The starting design is an antibody Fv modelled against a GrpB family protein from Actinomycetes. It sits across two helical stretches of the target and the loops beside them.

Target sequence: MPFPDEVRPVAAVDYRPEWPGEFERLSEQLRGALGDLPVAIDHVGSTSVPGLPAKDCIDMQVRVRSIDETRDGALFAAIGFRCRPEPWNHVEVPGGIRCRKLVFAPPIGARPCNVHLRVGAGPNARYALLFRDYL

Starting design: VH: EVQLLESGGGLVQPGGSLRLSCAASGFTVSNYRMSWVRQAPGKGLELVSDINTPLFNGATYYSDSVKDRFTISRDDSKNTLYLQMNSLRAEDTAVYYCTVSRLFYYAYWGQGTLVTVSS VL: DIQLTQSPSSLSASVGDRVTITCRASQSVDLEGFLKPHWYQQKPGKAPKLLIYRADNLQSGVPSRFSGSGSGTDFTLTISSLQPEDFATYYCQHMDLTPATFGGGTKVEIK

Modelled complex:
């Protein structure tokens, strides 16, 4: 469910060549705010696939050693991100393996993006990268 | 290696203006929350102003003592932070430090530039 | 805004002494460990130098005689055996999305 400031027409647009550059800038700013906590920050989802129509919302994956290192996501709230509260945002079941995750909306007024917090060694983080690379 | 080099300090009369610069290397200024912190002679540290990144809406802060007289900005093409200081007062006399925040602490500091406001 | 009160404002000590400096926040800053105050050392004519971040994490290159502790509103910096190079002014600092605040400083002088 989007937050009130995120309510926009839900429509895919043609691929925008700017999306990789926008990801890189968002990623560096997020890494600056989080310090050395992320193992990696990845561009994922439809905006990460050249030529693919997508919603104009940058999906990012932050890989960490454990979600506990983020105090169950409280670090993201402390820097101004908003945890999406719906239960379907807190778990993934890739290949039948239940994996915990968290999803965050950016601060109000920021460039539309979603931050997926995943354990870097988890199958859900690996699956997101493999799916991007085969599309 | 991170480096911050302040410049633009000097002697100025009350009511005058100065522009401080902080040239950065080893990182991109628009990707980090950056601040000006000052220290009057014999006194403690005081936050003057800060500016956040575009991810955080470029939000700016000014202490009450400088609000409406000072303007923080950055120029991404020059990788430089600025502080425009107008309507200077004697109590603005201080060493001004440029700093970079990392997870709510000031990780890197410049050497400081002295501003003296005196008739 | 959070206000930070350091005590003492100054102290005199001898080399080898154990020194403890206190920082008290006007309200709790212990939100899951991320907002705990930080400590800086400043020598005359020099920029402040980070010693400890988030109350008890020693910055790289800082001697192990420095340590920090605390939670809630009360935080301490301890120097276990004071050395000649430790005579300086020490500041605590807090920051979140709101403006950073500094304690008033504690000057550590030679007795």
């Amino acid at each position: 469910m989007p937050f009130p400031d995120e309510v926009r027409p839900v429509a895919a647009v043609d691929y925008r060549p700017e999306w990789p550059g926008e990801f890189e800038r968002l990623s560096e700013q997020l890494r600056g705010a989080l310090g050395d906590l992320p193992v990696a920050i990845d561009h994922v989802g439809s905006t990460s696939v050249p030529g693919l129509p997508a919603k104009d919302c940058i999906d990012m994956q932050v890989r960490v050693r454990s979600i506990d290192e983020t105090r169950d996501g409280a670090l993201f709230a402390a820097i101004g991100f908003r945890c999406r509260p719906e239960p379907w945002n807190h778990v993934e079941v890739p290949g039948g393996i239940r994996c915990r995750k968290l999803v965050f909306a950016p601060p109000i007024g920021a460039r539309p993006c979603n931050v997926h917090l995943r354990v870097g060694a988890g199958p859900n983080a690996r699956y997101a990268l493999l799916f991007r690379d085969y599309l | 290696e991170v480096q911050l080099l302040e410049s633009g300090g000097g002697l100025v009369q009350p009511g005058g203006s100065l522009r401080l610069s902080c040239a950065a290397s080893g990182f991109t200024v628009s990707n980090y929350r950056m601040s000006w912190v000052r220290q009057a002679p014999g006194k403690g540290l005081e936050l003057v102003s800060d500016i956040n990144t575009p991810l955080f809406n470029g939000a700016t802060y000014y202490s009450d003592s400088v609000k409406d007289r000072f303007t923080i900005s950055r120029d991404d093409s020059k990788n430089t932070l600025y502080l425009q200081m107008n309507s200077l007062r004697a109590e603005d006399t201080a060493v001004y430090y440029c700093t970079v925040s990392r997870l709510f602490y000031y990780a890197y500091w410049g050497q400081g530039t002295l501003v003296t406001v005196s008739s | 805004d959070i206000q930070l009160t350091q005590s003492p404002s100054s102290l005199s000590a001898s080399v080898g002494d154990r020194v403890t400096i206190t920082c008290r926040a006007s309200q709790s800053v212990d939100l899951e460990g991320f907002l705990k105050p930080h400590w800086y050392q400043q020598k005359p004519g020099k920029a402040p130098k980070l010693l400890i971040y988030r109350a008890d994490n020693l910055q790289s290159g800082v001697p192990s005689r420095f340590s920090g502790s605390g939670s809630g509103t009360d935080f301490t910096l301890t120097i276990s055996s004071l050395q000649p190079e430790d005579f300086a002014t020490y500041y605590c600092q807090h920051m979140d999305l709101t403006p950073a605040t500094f304690g008033g400083g504690t000057k550590v002088e030679i007795k």

Numbering runs sequentially along each chain shown. Binder residues are labelled heavy-chain or light-chain, and all others belong to the target. Every structure here is computed, and each change in binding is a prediction of how well the interface forms, not a measurement.

CDR-H1 lies along the helix bearing E28, Q29 and G32. CDR-H2 hydrogen bonds to Q29, covers a hydrophobic patch around L30, A33, I79 and F81, and reaches the loop from P107 to A110. CDR-H3 meets G35 and the second helix at L75, A78 and I79. CDR-L1 rests near R71 and A74, and CDR-L3 touches I79.

The first variant, heavy-chain V29I and L103F, is expected to hurt. Heavy-chain V29 has no steady target contact, while heavy-chain L103, in CDR-H3, rests against L75. A phenyl ring may be too bulky there, but the variant has no reliable pose to check this against.

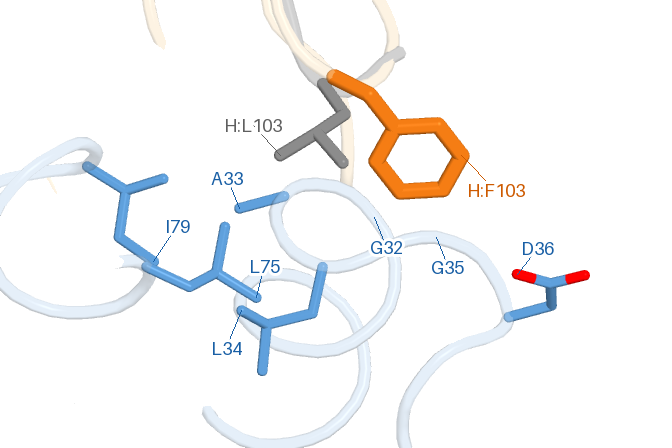
Heavy-chain L103F, laid onto the earlier pose near L34, L75 and I79, with the old side chain gray, the new one orange and target residues blue. Each close-up shows one of several predicted models, with close polar atoms joined by dashes; the text goes by what most predictions agree on, which may be fewer bonds.

Heavy-chain N31L with light-chain F34L is also expected to hurt. The asparagine lies against polar E28 and Q29, where leucine offers no polar partner. The CDR-L1 phenylalanine spreads over T70, R71, A74 and L75, a surface leucine may cover less well. The new contacts are uncertain, and either edit could be responsible.

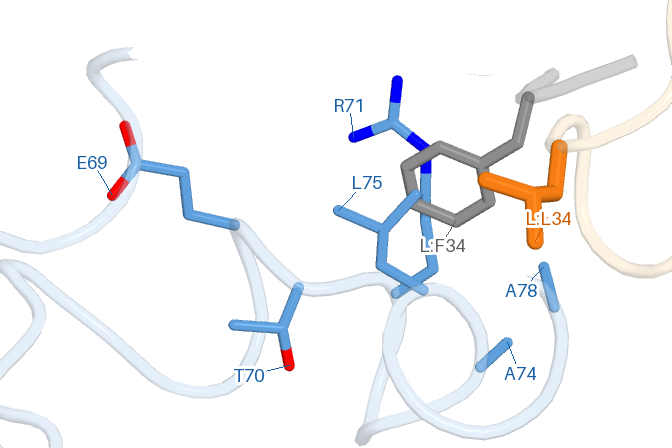
Light-chain F34L beside T70, R71, A74 and L75.

Combining heavy-chain T53Y and L55N with light-chain L97Y should hurt. In CDR-H2, the threonine hydrogen bonds to Q29, and the leucine nestles among Q29, L30 and F81. The light-chain leucine touches I79. No convincing pose emerges, perhaps because tyrosine crowds Q29 or asparagine brings a polar group into a greasy patch.

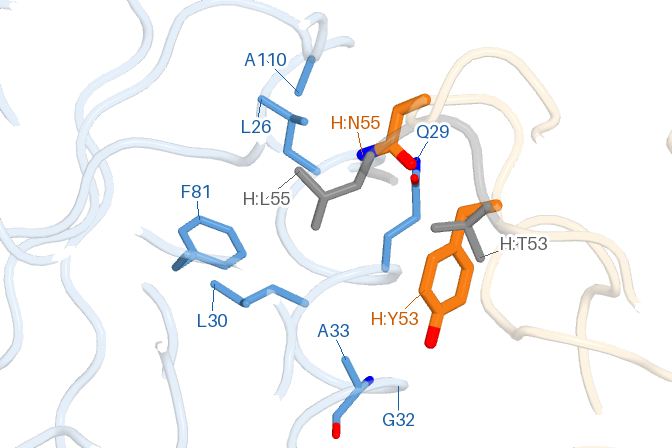
Heavy-chain L55N and T53Y, laid onto the earlier pose near Q29, L30 and F81.

Heavy-chain N31Y, R102L and L103V together are expected to hurt. They replace the side chains touching E28 and Q29, G35, and L75, respectively. Valine is shorter than leucine and may lack the reach, though the placement is too doubtful to tell.

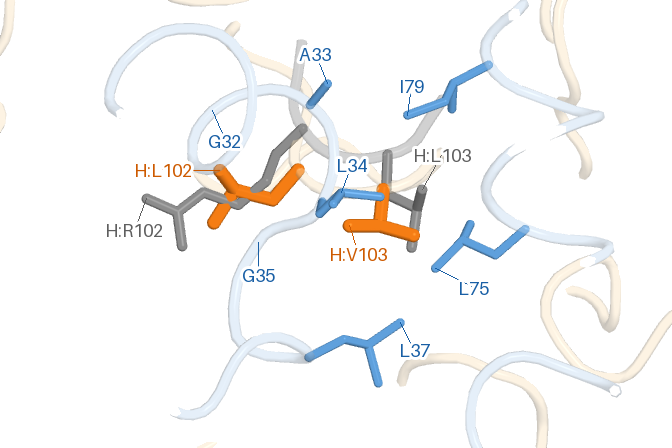
Heavy-chain L103V and R102L near L34, G35 and L75.

With heavy-chain P54E and R102M and light-chain L97N, the expectation is again that they hurt. The proline only grazes Q29 but may hold CDR-H2 in shape. Methionine removes the charge beside G35, and asparagine is a poor chemical match for I79. The model cannot settle on a pose.

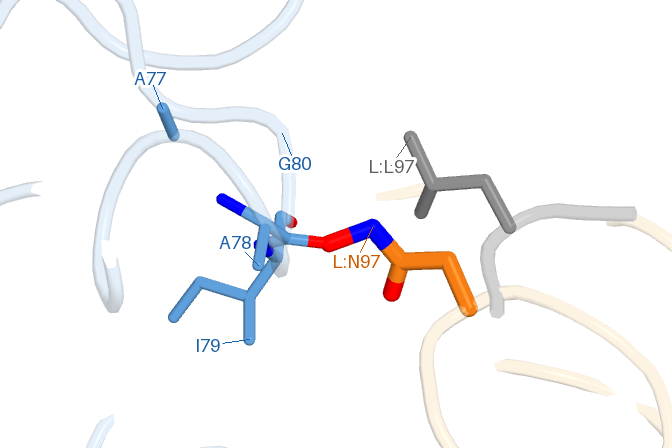
Light-chain L97N beside A78, I79 and G80.

Heavy-chain L55Y plus light-chain L97F is expected to hurt, and the Fv is no longer placed with confidence. Both leucines meet hydrophobic residues, L30 and F81 for the heavy chain and I79 for the light. Since smaller polar and larger aromatic replacements have both fared badly, these sites may prefer leucine's size as well as its nonpolar character.

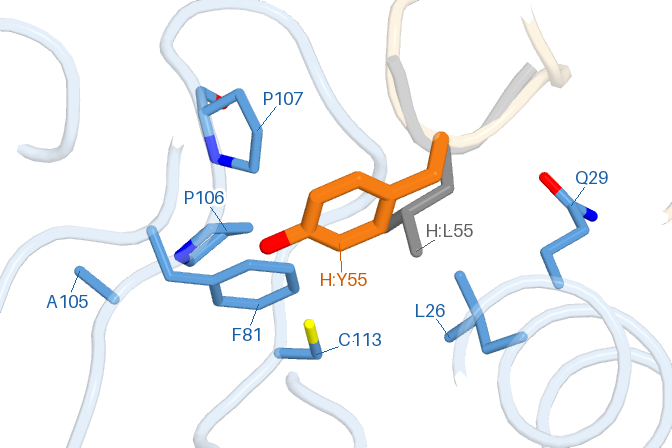
Heavy-chain L55Y, laid onto the earlier pose near Q29, F81 and P107.

Next come heavy-chain F56T and light-chain E32D, which are expected to hurt. The CDR-H2 phenylalanine sits among A33, I79, F81 and P107, a space threonine is unlikely to fill. The CDR-L1 glutamate lies against R71 and A74 and bonds to R71 through its backbone. Aspartate keeps the charge with less reach, but its contacts remain unresolved.

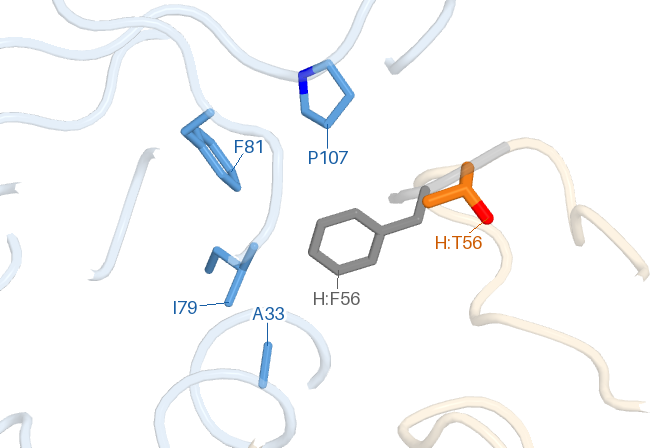
Heavy-chain F56T, laid onto the earlier pose among A33, I79, F81 and P107.

Heavy-chain T53Y with light-chain E32W and F34Y is predicted to hurt. Tyrosine again displaces the threonine that bonds to Q29, and both CDR-L1 side chains beside R71 grow. Crowding is plausible, but without a trustworthy pose no single edit can be blamed.

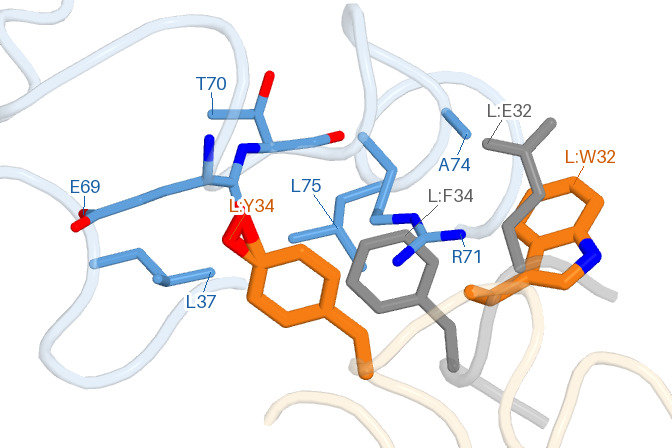
Light-chain F34Y and E32W near R71, A74 and L75.

Light-chain F34Y and D96K are expected to help, and this variant becomes the running best. The tyrosine keeps the phenylalanine's contact with L75 but gives up T70, R71 and A74. Light-chain position 96, in CDR-L3, has no steady target contact with either charge. These contacts do not explain the gain, although it shows that this tyrosine can be tolerated.

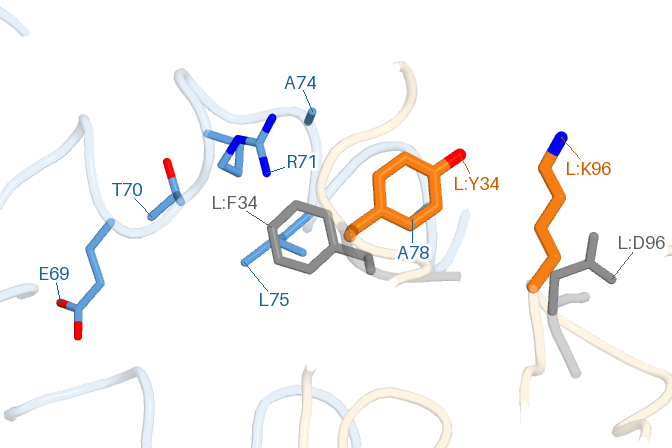
Light-chain F34Y and D96K, with R71, A74 and L75 drawn.

On that background, heavy-chain R102K and L103V with light-chain G33P are expected to hurt badly. In the running best, the arginine skims G32, A33 and G35, while heavy-chain L103 leans on L34 and forms a backbone-to-backbone hydrogen bond with A33. The glycine just brushes R71. The variant's pose is unreliable; branched valine or rigid proline could distort its loop.

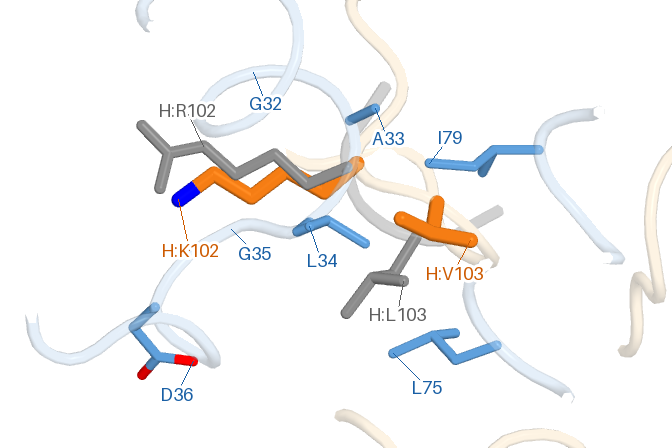
Heavy-chain L103V and R102K near G32, A33, L34 and G35.

Heavy-chain S30H and F56W with light-chain G33V should also hurt a great deal. The serine and glycine make only glancing contact with Q29 and R71, respectively, and both gain bulk. Tryptophan may overfill the phenylalanine's site between A33, I79, F81 and P107, though no firm pose confirms it.

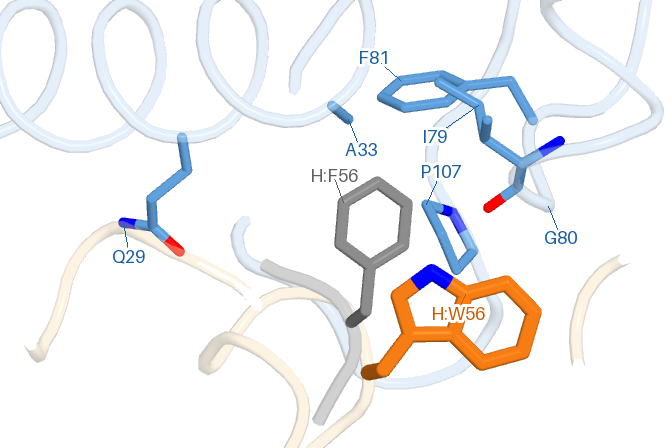
Heavy-chain F56W, laid onto the earlier pose among A33, I79, F81 and P107.

The heavy-chain edits N31T, F56M and R102L are expected to hurt severely, leaving the placement uncertain. Threonine changes the shape offered to E28 and Q29, and leucine removes the charge near G35. Methionine is hydrophobic but flexible, so it may not match a flat ring's fit against F81 and P107.

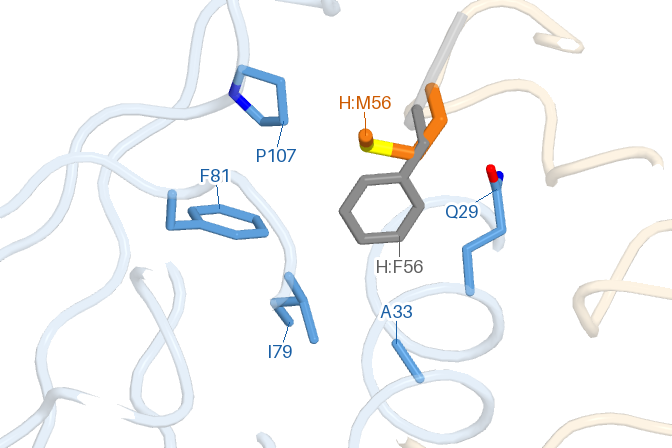
Heavy-chain F56M, laid onto the earlier pose near I79, F81 and P107.

For heavy-chain Y32R, F56V and N57L, the prediction is that they hurt greatly. They remove the tyrosine resting on G32, the ring in the hydrophobic patch, and the asparagine that touches G109 and bonds to the I108 backbone. A leucine side chain cannot make that bond, and no dependable pose results. Every variant replacing heavy-chain F56 has done worse, which suggests a close fit, though each carries other edits.

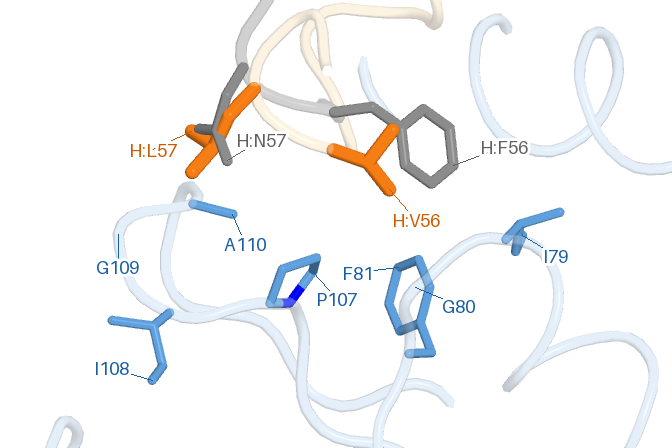
Heavy-chain F56V and N57L near F81, P107, I108 and G109.

Light-chain Y34F and K36F are expected to help and are carried into the running best. The restored phenylalanine now meets the target's L37, E69 and R71, where tyrosine met L75. Light-chain position 36 has no steady target contact before or after, so any effect is probably indirect, perhaps through the shape of CDR-L1. The pair shares the credit.

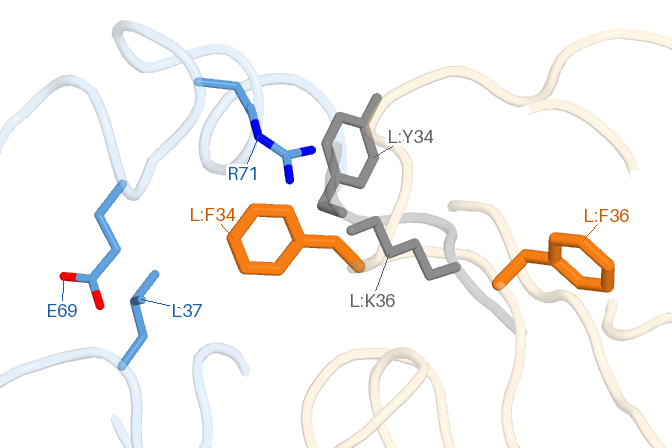
Light-chain Y34F and K36F near the target's L37, E69 and R71, with the old binder laid onto the new pose.

Heavy-chain N31Q and S101D are expected to hurt substantially. The asparagine now rests on E28, and the CDR-H3 serine barely reaches G32. Glutamine stays polar but is longer, while aspartate adds a charge that may be hard to accommodate near the helix. The new arrangement is too uncertain to separate these possibilities.

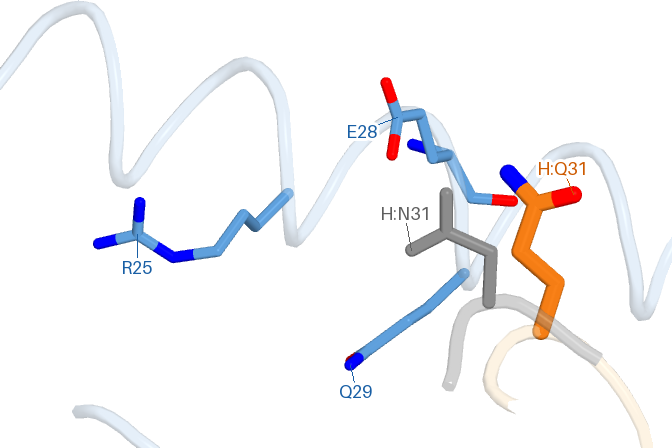
Heavy-chain N31Q beside R25, E28 and Q29.

Heavy-chain S101T and R102K with light-chain P37I are expected to help, giving a new running best. Both heavy-chain positions still only brush G32, and the light-chain position has no steady target contact either way. Elsewhere, light-chain G33 gains a backbone hydrogen bond to R71, while light-chain E32 comes close to the like-charged D72. Heavy-chain L103 and F104 lose contact with L75, and light-chain F34 with the target's L37. Replacing proline may let CDR-L1 resettle, but these mixed changes do not clearly explain the gain. Heavy-chain R102K is evidently tolerated here, despite its appearance in an earlier losing variant.

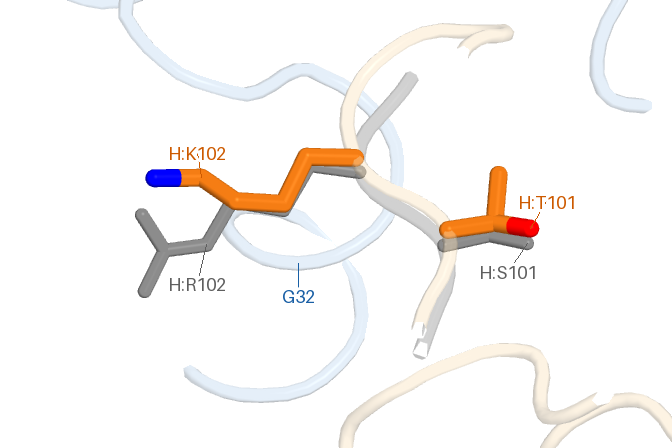
Heavy-chain R102K and S101T beside G32.

Heavy-chain G58S and F104L are expected to hurt. Neither the glycine nor the serine holds a steady target contact. The CDR-H3 phenylalanine lies on A78 and I79, whereas leucine scarcely touches A78 and loses I79. Heavy-chain L103 regains its backbone bond with A33, but the lost hydrophobic packing probably outweighs it.

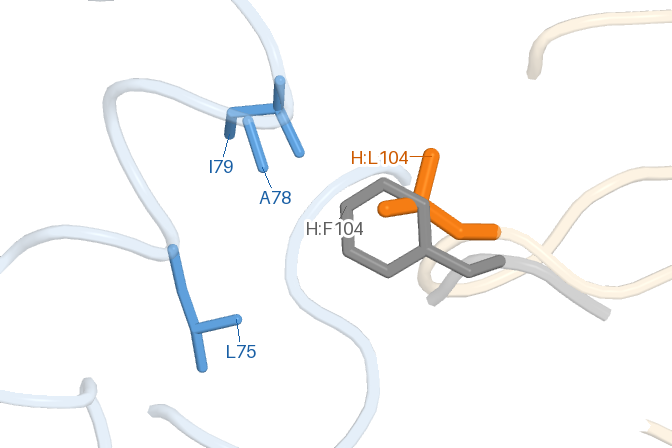
Heavy-chain F104L near L75, A78 and I79.

The overall best therefore carries heavy-chain S101T and R102K with light-chain K36F, P37I and D96K, and light-chain F34 is back as it began. It is predicted to bind far better than the start, with a confidently modelled interface.

Final design: VH: EVQLLESGGGLVQPGGSLRLSCAASGFTVSNYRMSWVRQAPGKGLELVSDINTPLFNGATYYSDSVKDRFTISRDDSKNTLYLQMNSLRAEDTAVYYCTVTKLFYYAYWGQGTLVTVSS VL: DIQLTQSPSSLSASVGDRVTITCRASQSVDLEGFLFIHWYQQKPGKAPKLLIYRADNLQSGVPSRFSGSGSGTDFTLTISSLQPEDFATYYCQHMKLTPATFGGGTKVEIK

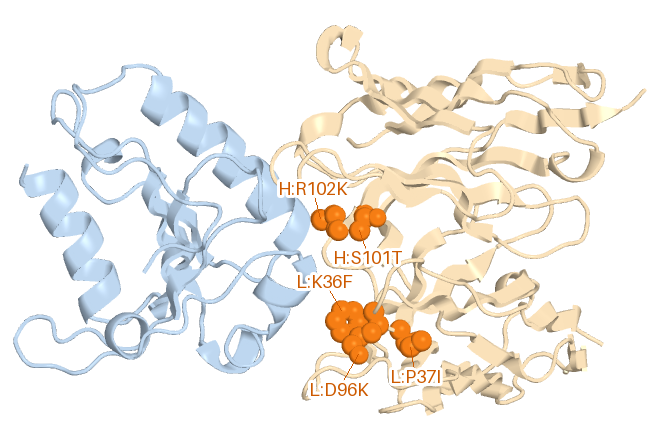
The whole final complex, with the target pale blue, the binder pale orange and side chains that differ from the start as orange spheres.

The predictions favor a binder that keeps a well-fitted hydrophobic core: leucine at heavy-chain 55 against L30 and F81, phenylalanine at heavy-chain 56 among A33, I79, F81 and P107, leucine at heavy-chain 103 on L34, and phenylalanine at heavy-chain 104 over A78 and I79. Around it they favor compact polar side chains, with heavy-chain N31 by E28 and Q29, heavy-chain T53 bonding to Q29, and heavy-chain N57 bonding to the I108 backbone. On the other flank, light-chain E32 and G33 offer their backbones to R71, and an aromatic ring at light-chain 34 covers R71 and L75.

They disfavor shrinking, enlarging or adding polarity to the core side chains, and adding bulk beside Q29 or at light-chain G33. The retained edits all lie at positions with little or no direct contact, so the room for improvement appears to be in the residues supporting the loops. Because every variant combines edits, these preferences are inferences from the overall pattern.